Student: The target is the bacterial tRNA(fMet)-specific endonuclease VapC: MRSRGRGVVLLDTNVLVYAHDPRNKAKQELAIQVLDHLATRRMAVLSSQVLGEFFVVATRKLPDPLPTEEAAAQVERFLRYFPVLEVTGTVVLEACRGVRQHRLAYWDAQIWATARLNAVPLVLSEDFSDGLFLEGVTFRNPFLPSFDLSSAAGEG

The starting minibinder has 65 residues: GLKELKERVEREILEEAAKNGVPPIDVWVEVLRVAIAKTPEELEETLEQGKERVKEEKAKILAAQ

This is the structural model for those sequences.
């Protein structure tokens, strides 16, 4: 089986966090559905930035924080089950360019840079303007009513 | 307790998947549901869902051969 990575989608931290956050059951279930759909189609990728941010949010910012041991176990599962893109020094330099040329906040620029340098055409996040297109990378908010999961997953 | 039951249910789902040649990523959602479960009843339901998911994924693998 040769997977050529077509239709690869980078999931931003907030998608993972919603899957673990019982405060909004509708968003929680939607995040789980998005993760399931993309994972079973081998389309979902994460990044080392996303895993680190998940750990911080899960242990410090959720209303019912996970113990650090449990949050770490969840990071280990993400590493085991998903491709994880590395944030290299080259990604950091590209993120700096994203800040300078696209006026992105730094950590958003690092998400963009990771996607761009790995030829990932789509990032799913609640935190970018839906439909934003920057140098071959499209950002979509999967929590909007207009978002079509099967279109995003099936067209890759 | 609940923690130990979660560990057991996760292990059973992953072992069922391995026994049937189903990659762990194909049961990842059921593993997530184990991690977020709040009651033993939710864990029992998730175990059944995981076993059913393994049957479905095995059938897809066999059909693709």
């Amino acid at each position: 089986m040769r997977s050529r990575g077509r239709g690869v989608v980078l999931l931003d931290t907030n998608v993972l966090v919603y899957a673990h956050d019982p405060r909004n059951k509708a968003k929680q279930e939607l995040a789980i559905q998005v993760l399931d759909h993309l994972a079973t189609r081998r389309m979902a990728v994460l990044s080392s930035q996303v895993l680190g941010e998940f750990f911080v949010v899960a242990t410090r910012k959720l209303p019912d924080p996970l113990p650090t041991e449990e949050a770490a176990a969840q990071v280990e599962r993400f590493l085991r089950y998903f491709p994880v893109l590395e944030v290299t020094g080259t990604v950091v330099l590209e993120a700096c360019r994203g800040v300078r040329q696209h006026r992105l906040a730094y950590w958003d620029a690092q998400i963009w840079a990771t996607a761009r340098l790995n030829a990932v055409p789509l990032v799913l996040s609640e935190d970018f303007s839906d439909g934003l297109f920057l140098e071959g990378v499209t950002f979509r908010n999967p929590f909007l009513p207009s978002f079509d999961l099967s279109s995003a997953a099936g067209e890759g | 307790g609940l923690k130990e039951l979660k560990e057991r249910v996760e292990r059973e789902i992953l072992e069922e998947a391995a026994k049937n040649g189903v990659p762990p990523i194909d049961v990842w959602v059921e593993v997530l549901r184990v991690a977020i479960a709040k009651t033993p009843e939710e864990l029992e339901e998730t175990l059944e869902q995981g076993k059913e998911r393994v049957k479905e994924e095995k059938a897809k693998i066999l059909a693709a051969q």

Where do they meet?

Tutor: The binder's second helix lies across a largely helical target surface that includes His20, Ile32, Leu35, Phe78, Tyr81 and Phe82. Around this patch, charged target residues such as Asp36, Arg42, Asp64, Glu69 and Arg77 form salt bridges with the binder. The structures are computed, so every effect on binding is a prediction rather than a measurement.

Student: Each mutation goes into the best design so far, the parent sequence. What happens with tryptophan in place of the binder's Ile36?

Tutor: Predicted affinity decreases. Ile36, on the second helix, rests against the target's His20, while the tryptophan design has no reliable bound position. The bulky indole may not fit there, but that is only an inference. Isoleucine stays.

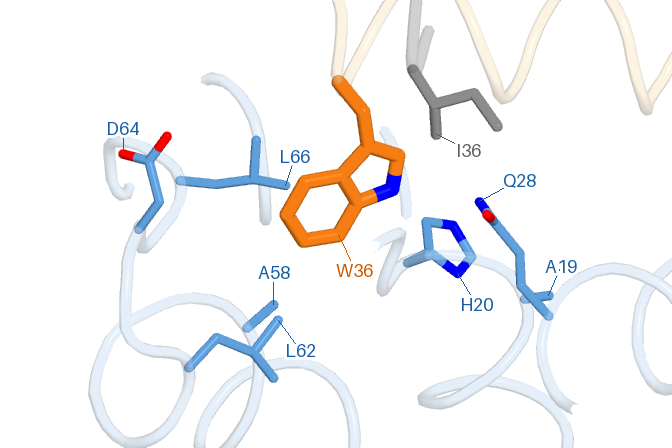
Tryptophan in place of Ile36, with the old side chain gray, the new one orange and target residues, including His20 and Leu66, blue. Throughout, dashed lines are the polar contacts of just the one model drawn; the text follows the consensus of the predictions, so the two can differ.

Student: And phenylalanine in place of Trp28, on the same helix?

Tutor: That is predicted to boost binding greatly, and this design becomes the parent sequence. Both rings nestle against the target's Phe78, Tyr81 and Phe82, but phenylalanine trades a contact with Leu35 for one with Arg77. The smaller ring probably sits more comfortably in this aromatic cluster.

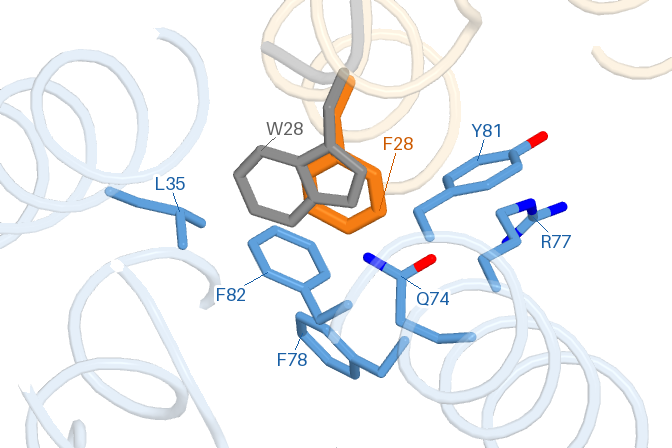
Phenylalanine in place of Trp28, with target Leu35, Arg77, Phe78, Tyr81 and Phe82.

Student: What about aspartate in place of Pro23, in the loop before that helix?

Tutor: It is predicted to be neutral, so proline stays. Proline only grazes the target's Arg42, whereas aspartate forms a salt bridge with it. The binder's Asp26 already pairs with that arginine, which may leave little to gain.

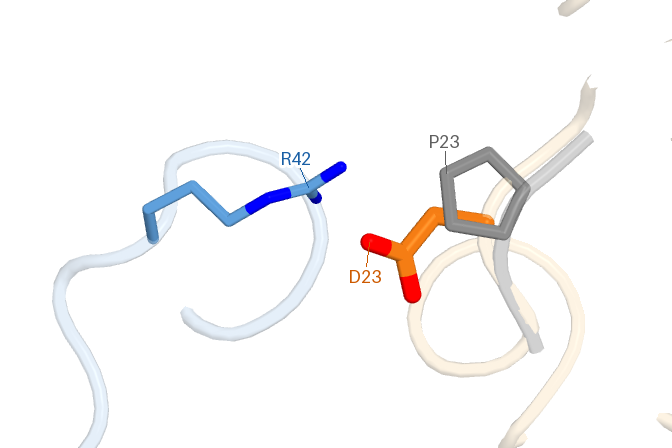
Aspartate in place of Pro23, with target Arg42.

Student: How does phenylalanine in place of Val31 fare?

Tutor: The mutation is computed to be favorable and joins Phe28 in the parent sequence. Valine, on the second helix, hardly reaches the target's Arg77, while phenylalanine lies against Tyr81, plausibly extending the aromatic packing. Elsewhere, binder Glu10 gains packing against target Arg77, and binder Leu32 against target Ala19. The binder's Arg33, however, loses its contacts with target Glu29 and Ile32.

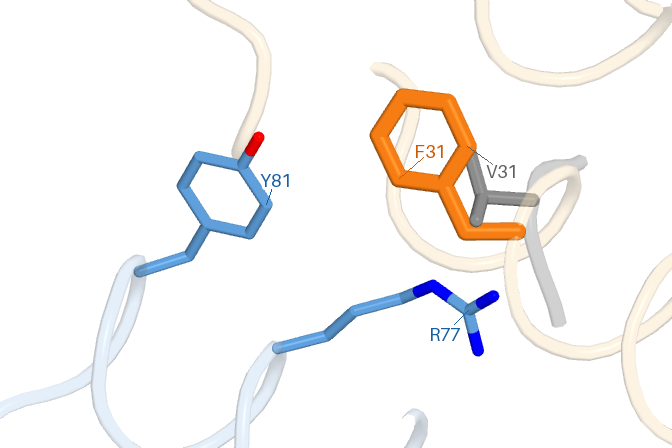
Phenylalanine in place of Val31, with target Arg77 and Tyr81.

Student: And phenylalanine in place of Ala35, one turn further along?

Tutor: This is predicted to be deleterious. Alanine just brushes the target's Leu66, Glu70, Gln74 and Arg77, and the ring presses against His20, Leu66, Glu70 and Gln74. Binder Arg33 regains its contacts, but binder Lys6 loses a salt bridge to target Glu70, and Phe28 loses the contact with target Leu35 that it has in the current parent. The added bulk may shift the rest of the interface.

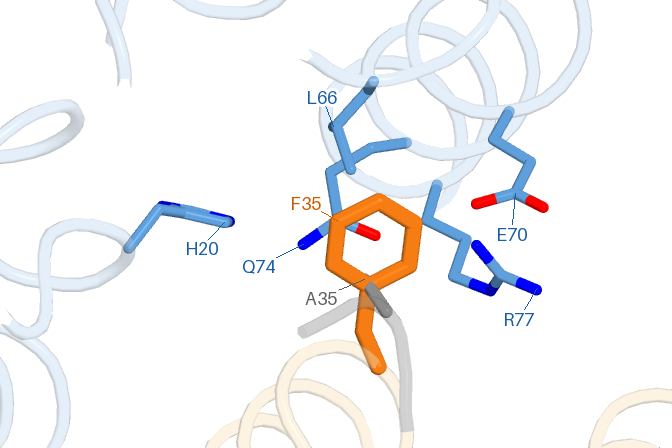
Phenylalanine in place of Ala35, with target His20, Leu66, Glu70, Gln74 and Arg77.

Student: What does lysine in place of Glu7 do, on the binder's first helix?

Tutor: Predicted affinity is essentially unchanged, and glutamate stays. Neither side chain makes a lasting contact with the target, which probably explains why reversing the charge matters so little.

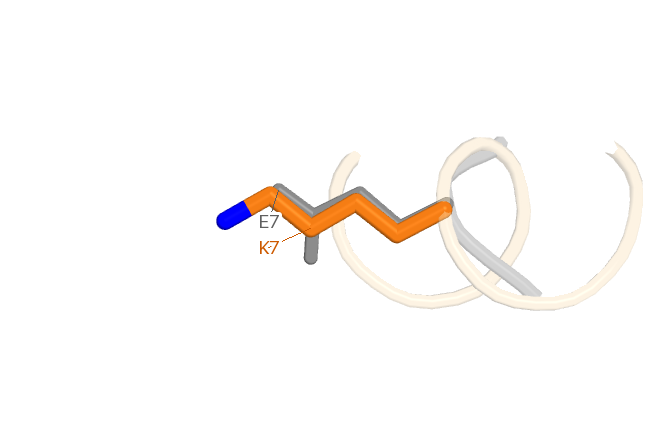
Lysine in place of Glu7, with no target residue close enough to draw.

Student: Suppose tryptophan goes back in place of Phe28.

Tutor: Predicted affinity decreases sharply. Tryptophan still meets the target's Leu35, Phe78, Tyr81 and Phe82, but loses Arg77, and binder Ile25 comes away from target Phe82. The preference for phenylalanine therefore holds with Phe31 present too.

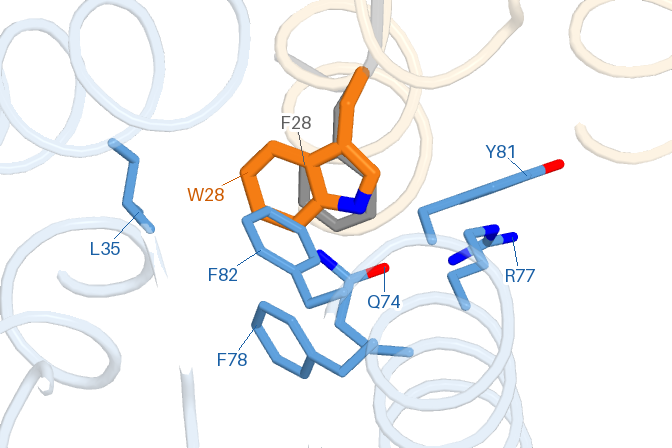
Tryptophan in place of Phe28, with target Leu35, Arg77, Phe78, Tyr81 and Phe82.

Student: What about histidine in place of Phe31?

Tutor: It is computed to be strongly unfavorable. Phenylalanine leans on the target's Tyr81, but the histidine design cannot be placed with confidence, so its contacts are unknown. A smaller, more polar ring may be a poor substitute in that hydrophobic packing.

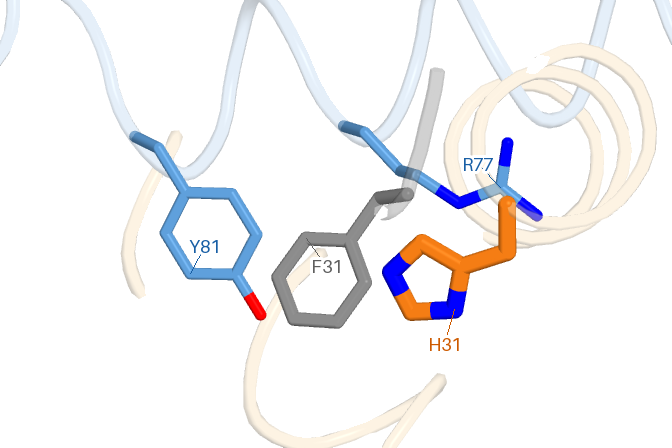
Histidine in place of Phe31, overlaid on the parent's pose, with target Arg77 and Tyr81.

Student: And lysine in place of Ala59, on the binder's third helix?

Tutor: That mutation is predicted to be neutral and is not carried forward. Neither alanine nor lysine steadily engages the target, so the added charge seems to have little to act on.

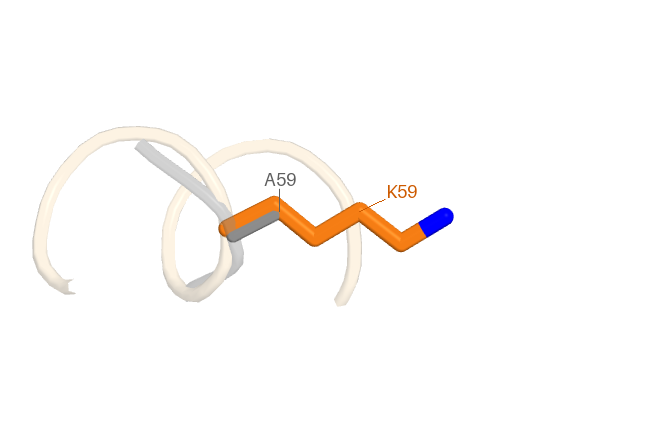
Lysine in place of Ala59, with no target residue near enough to show.

Student: What follows from glutamine in place of Asp26?

Tutor: It is predicted to diminish binding. Aspartate, early in the second helix, forms a salt bridge with the target's Arg42. Glutamine instead touches target Thr40 and hydrogen-bonds to its backbone. Those neutral contacts apparently do not make up for the lost charge pair.

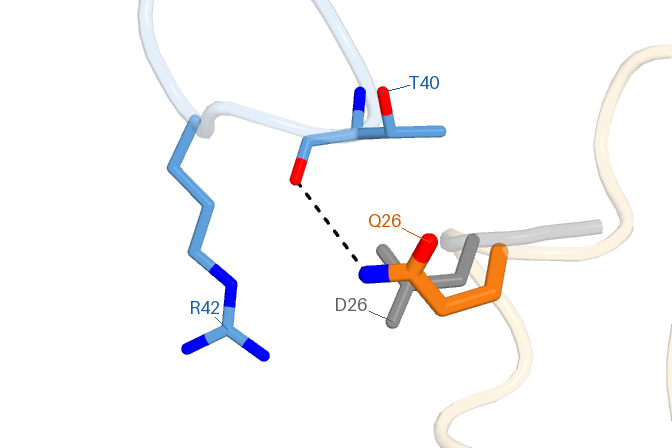
Glutamine in place of Asp26, with target Thr40 and Arg42.

Student: How about lysine in place of the binder's Leu32?

Tutor: Predicted affinity decreases steeply. Leucine, in the middle of the second helix, fits against the target's Ala19, His20 and Ile32. No trustworthy bound arrangement emerges with lysine. A likely reason is the cost of stripping water from a charged group to put it in a largely nonpolar spot.

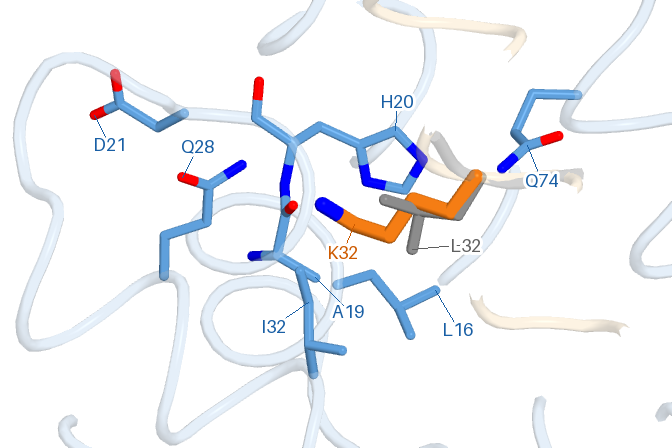
Lysine in place of Leu32, overlaid on the parent's pose, with target residues including Ala19, His20 and Ile32.

Student: And isoleucine in place of Val29, on the same helix?

Tutor: Computed binding stays about level, so valine remains. Both residues contact the target's Ile32 and Asp36, and isoleucine's extra carbon also reaches Leu35. An added contact does not necessarily improve a design.

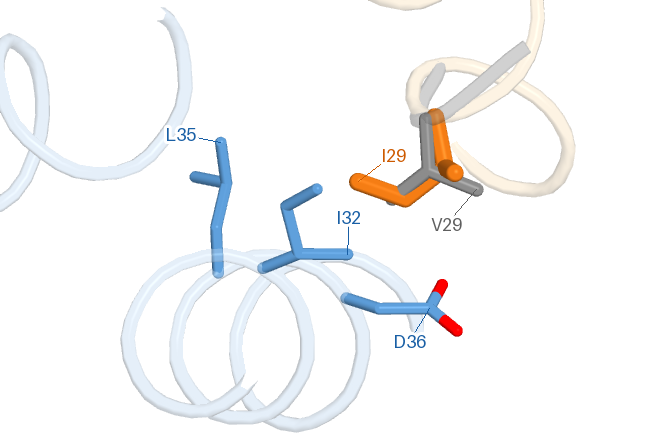
Isoleucine in place of Val29, with target Ile32, Leu35 and Asp36.

Student: What happens with leucine in place of Phe28?

Tutor: This is predicted to be highly deleterious. Leucine keeps the target's Tyr81 and Phe82 but loses Leu35, Arg77 and Phe78. Packing also disappears between binder Glu10 and target Arg77, and between binder Ile25 and target Phe82. Being hydrophobic seems insufficient here, perhaps because a short, branched side chain cannot span the site as a flat ring does.

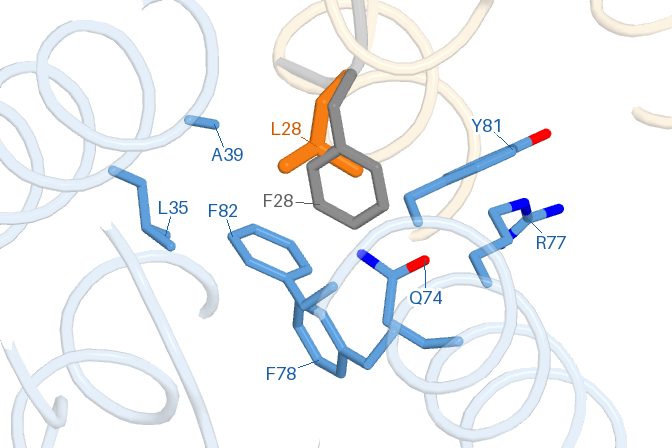
Leucine in place of Phe28, with target Leu35, Arg77, Phe78, Tyr81 and Phe82.

Student: What about lysine in place of Arg53, on the binder's third helix?

Tutor: The swap is predicted to be neutral, and arginine stays. Both positively charged side chains form a salt bridge with the target's Asp36, so arginine's particular shape appears dispensable.

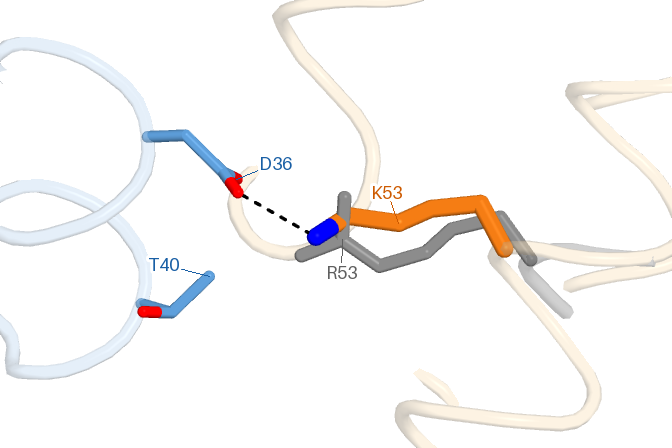
Lysine in place of Arg53, with target Asp36 and Thr40.

Student: And tryptophan in place of Arg53?

Tutor: That is predicted to diminish binding greatly. The salt bridge to the target's Asp36 gives way to a glancing contact. An uncharged indole cannot pair with the carboxylate as arginine does, which probably accounts for the loss.

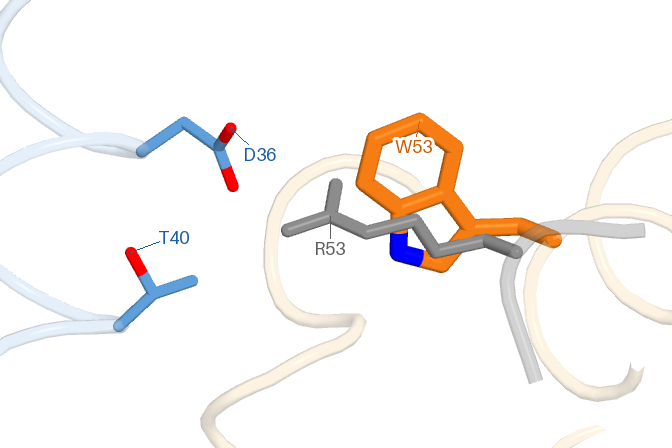
Tryptophan in place of Arg53, with target Asp36 and Thr40.

Student: How does tyrosine in place of Arg53 compare with the parent sequence?

Tutor: It is computed to be very unfavorable as well. Tyrosine loses the bridge to target Asp36 and only skims Thr40. With lysine tolerated and both aromatics costly, positive charge looks like the key property at this position.

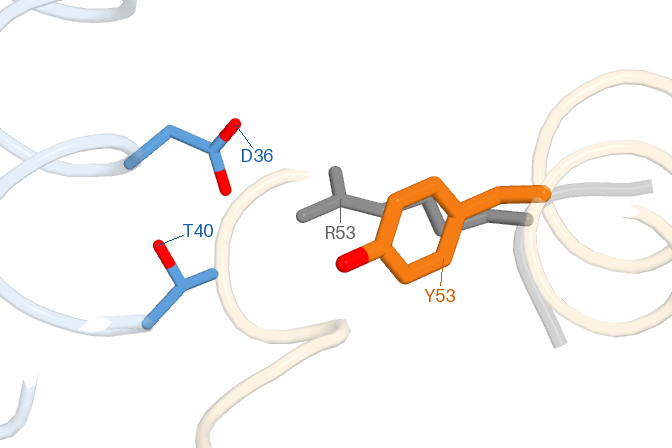
Tyrosine in place of Arg53, with target Asp36 and Thr40.

Student: And methionine in place of Phe28?

Tutor: Predicted affinity decreases, so phenylalanine stays. Methionine retains the target's Arg77, Phe78 and Phe82 but gives up Leu35 and Tyr81. The penalty is milder than with leucine or tryptophan, both of which lose Arg77, suggesting that packing against this arginine contributes to the fit.

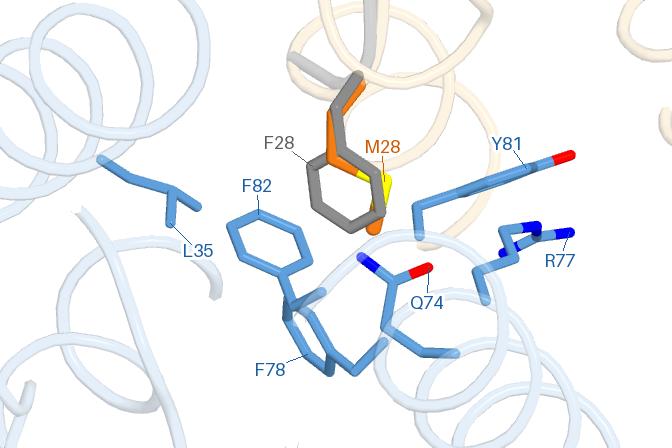
Methionine in place of Phe28, with target Leu35, Arg77, Phe78, Tyr81 and Phe82.

Student: Which design is best overall?

Tutor: The one with phenylalanine in place of both Trp28 and Val31. Its predicted binding is far better than the starting design's, and its interface is modeled with confidence. Its sequence is: GLKELKERVEREILEEAAKNGVPPIDVFVEFLRVAIAKTPEELEETLEQGKERVKEEKAKILAAQ

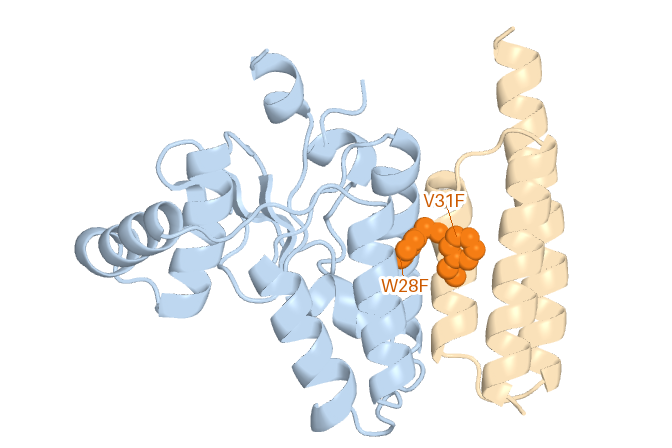
The final complex, with the target pale blue, the binder pale orange and the changed side chains, Phe28 and Phe31, as orange spheres.

Student: So what does this target want from a binder?

Tutor: The predictions favor a hydrophobic face on the binder's second helix. Phenylalanine is the best residue tried at 28, against target Leu35, Arg77, Phe78, Tyr81 and Phe82, and at 31, against Tyr81. Binder Leu32 and Ile36 cover the area around target His20, and position 29 accepts valine or isoleucine.

Around that face, they favor complementary charges: aspartate at binder position 26 for target Arg42, and arginine or lysine at 53 for target Asp36. Binder Lys3, Lys6, Glu10 and Lys38 also form salt bridges, though no mutation tests their worth. The charges tried at 7, 23 and 59 make little difference.

They disfavor tryptophan, leucine or methionine at 28, histidine at 31, lysine at 32, large aromatics at 35 or 36, and loss of the charge at 26 or 53.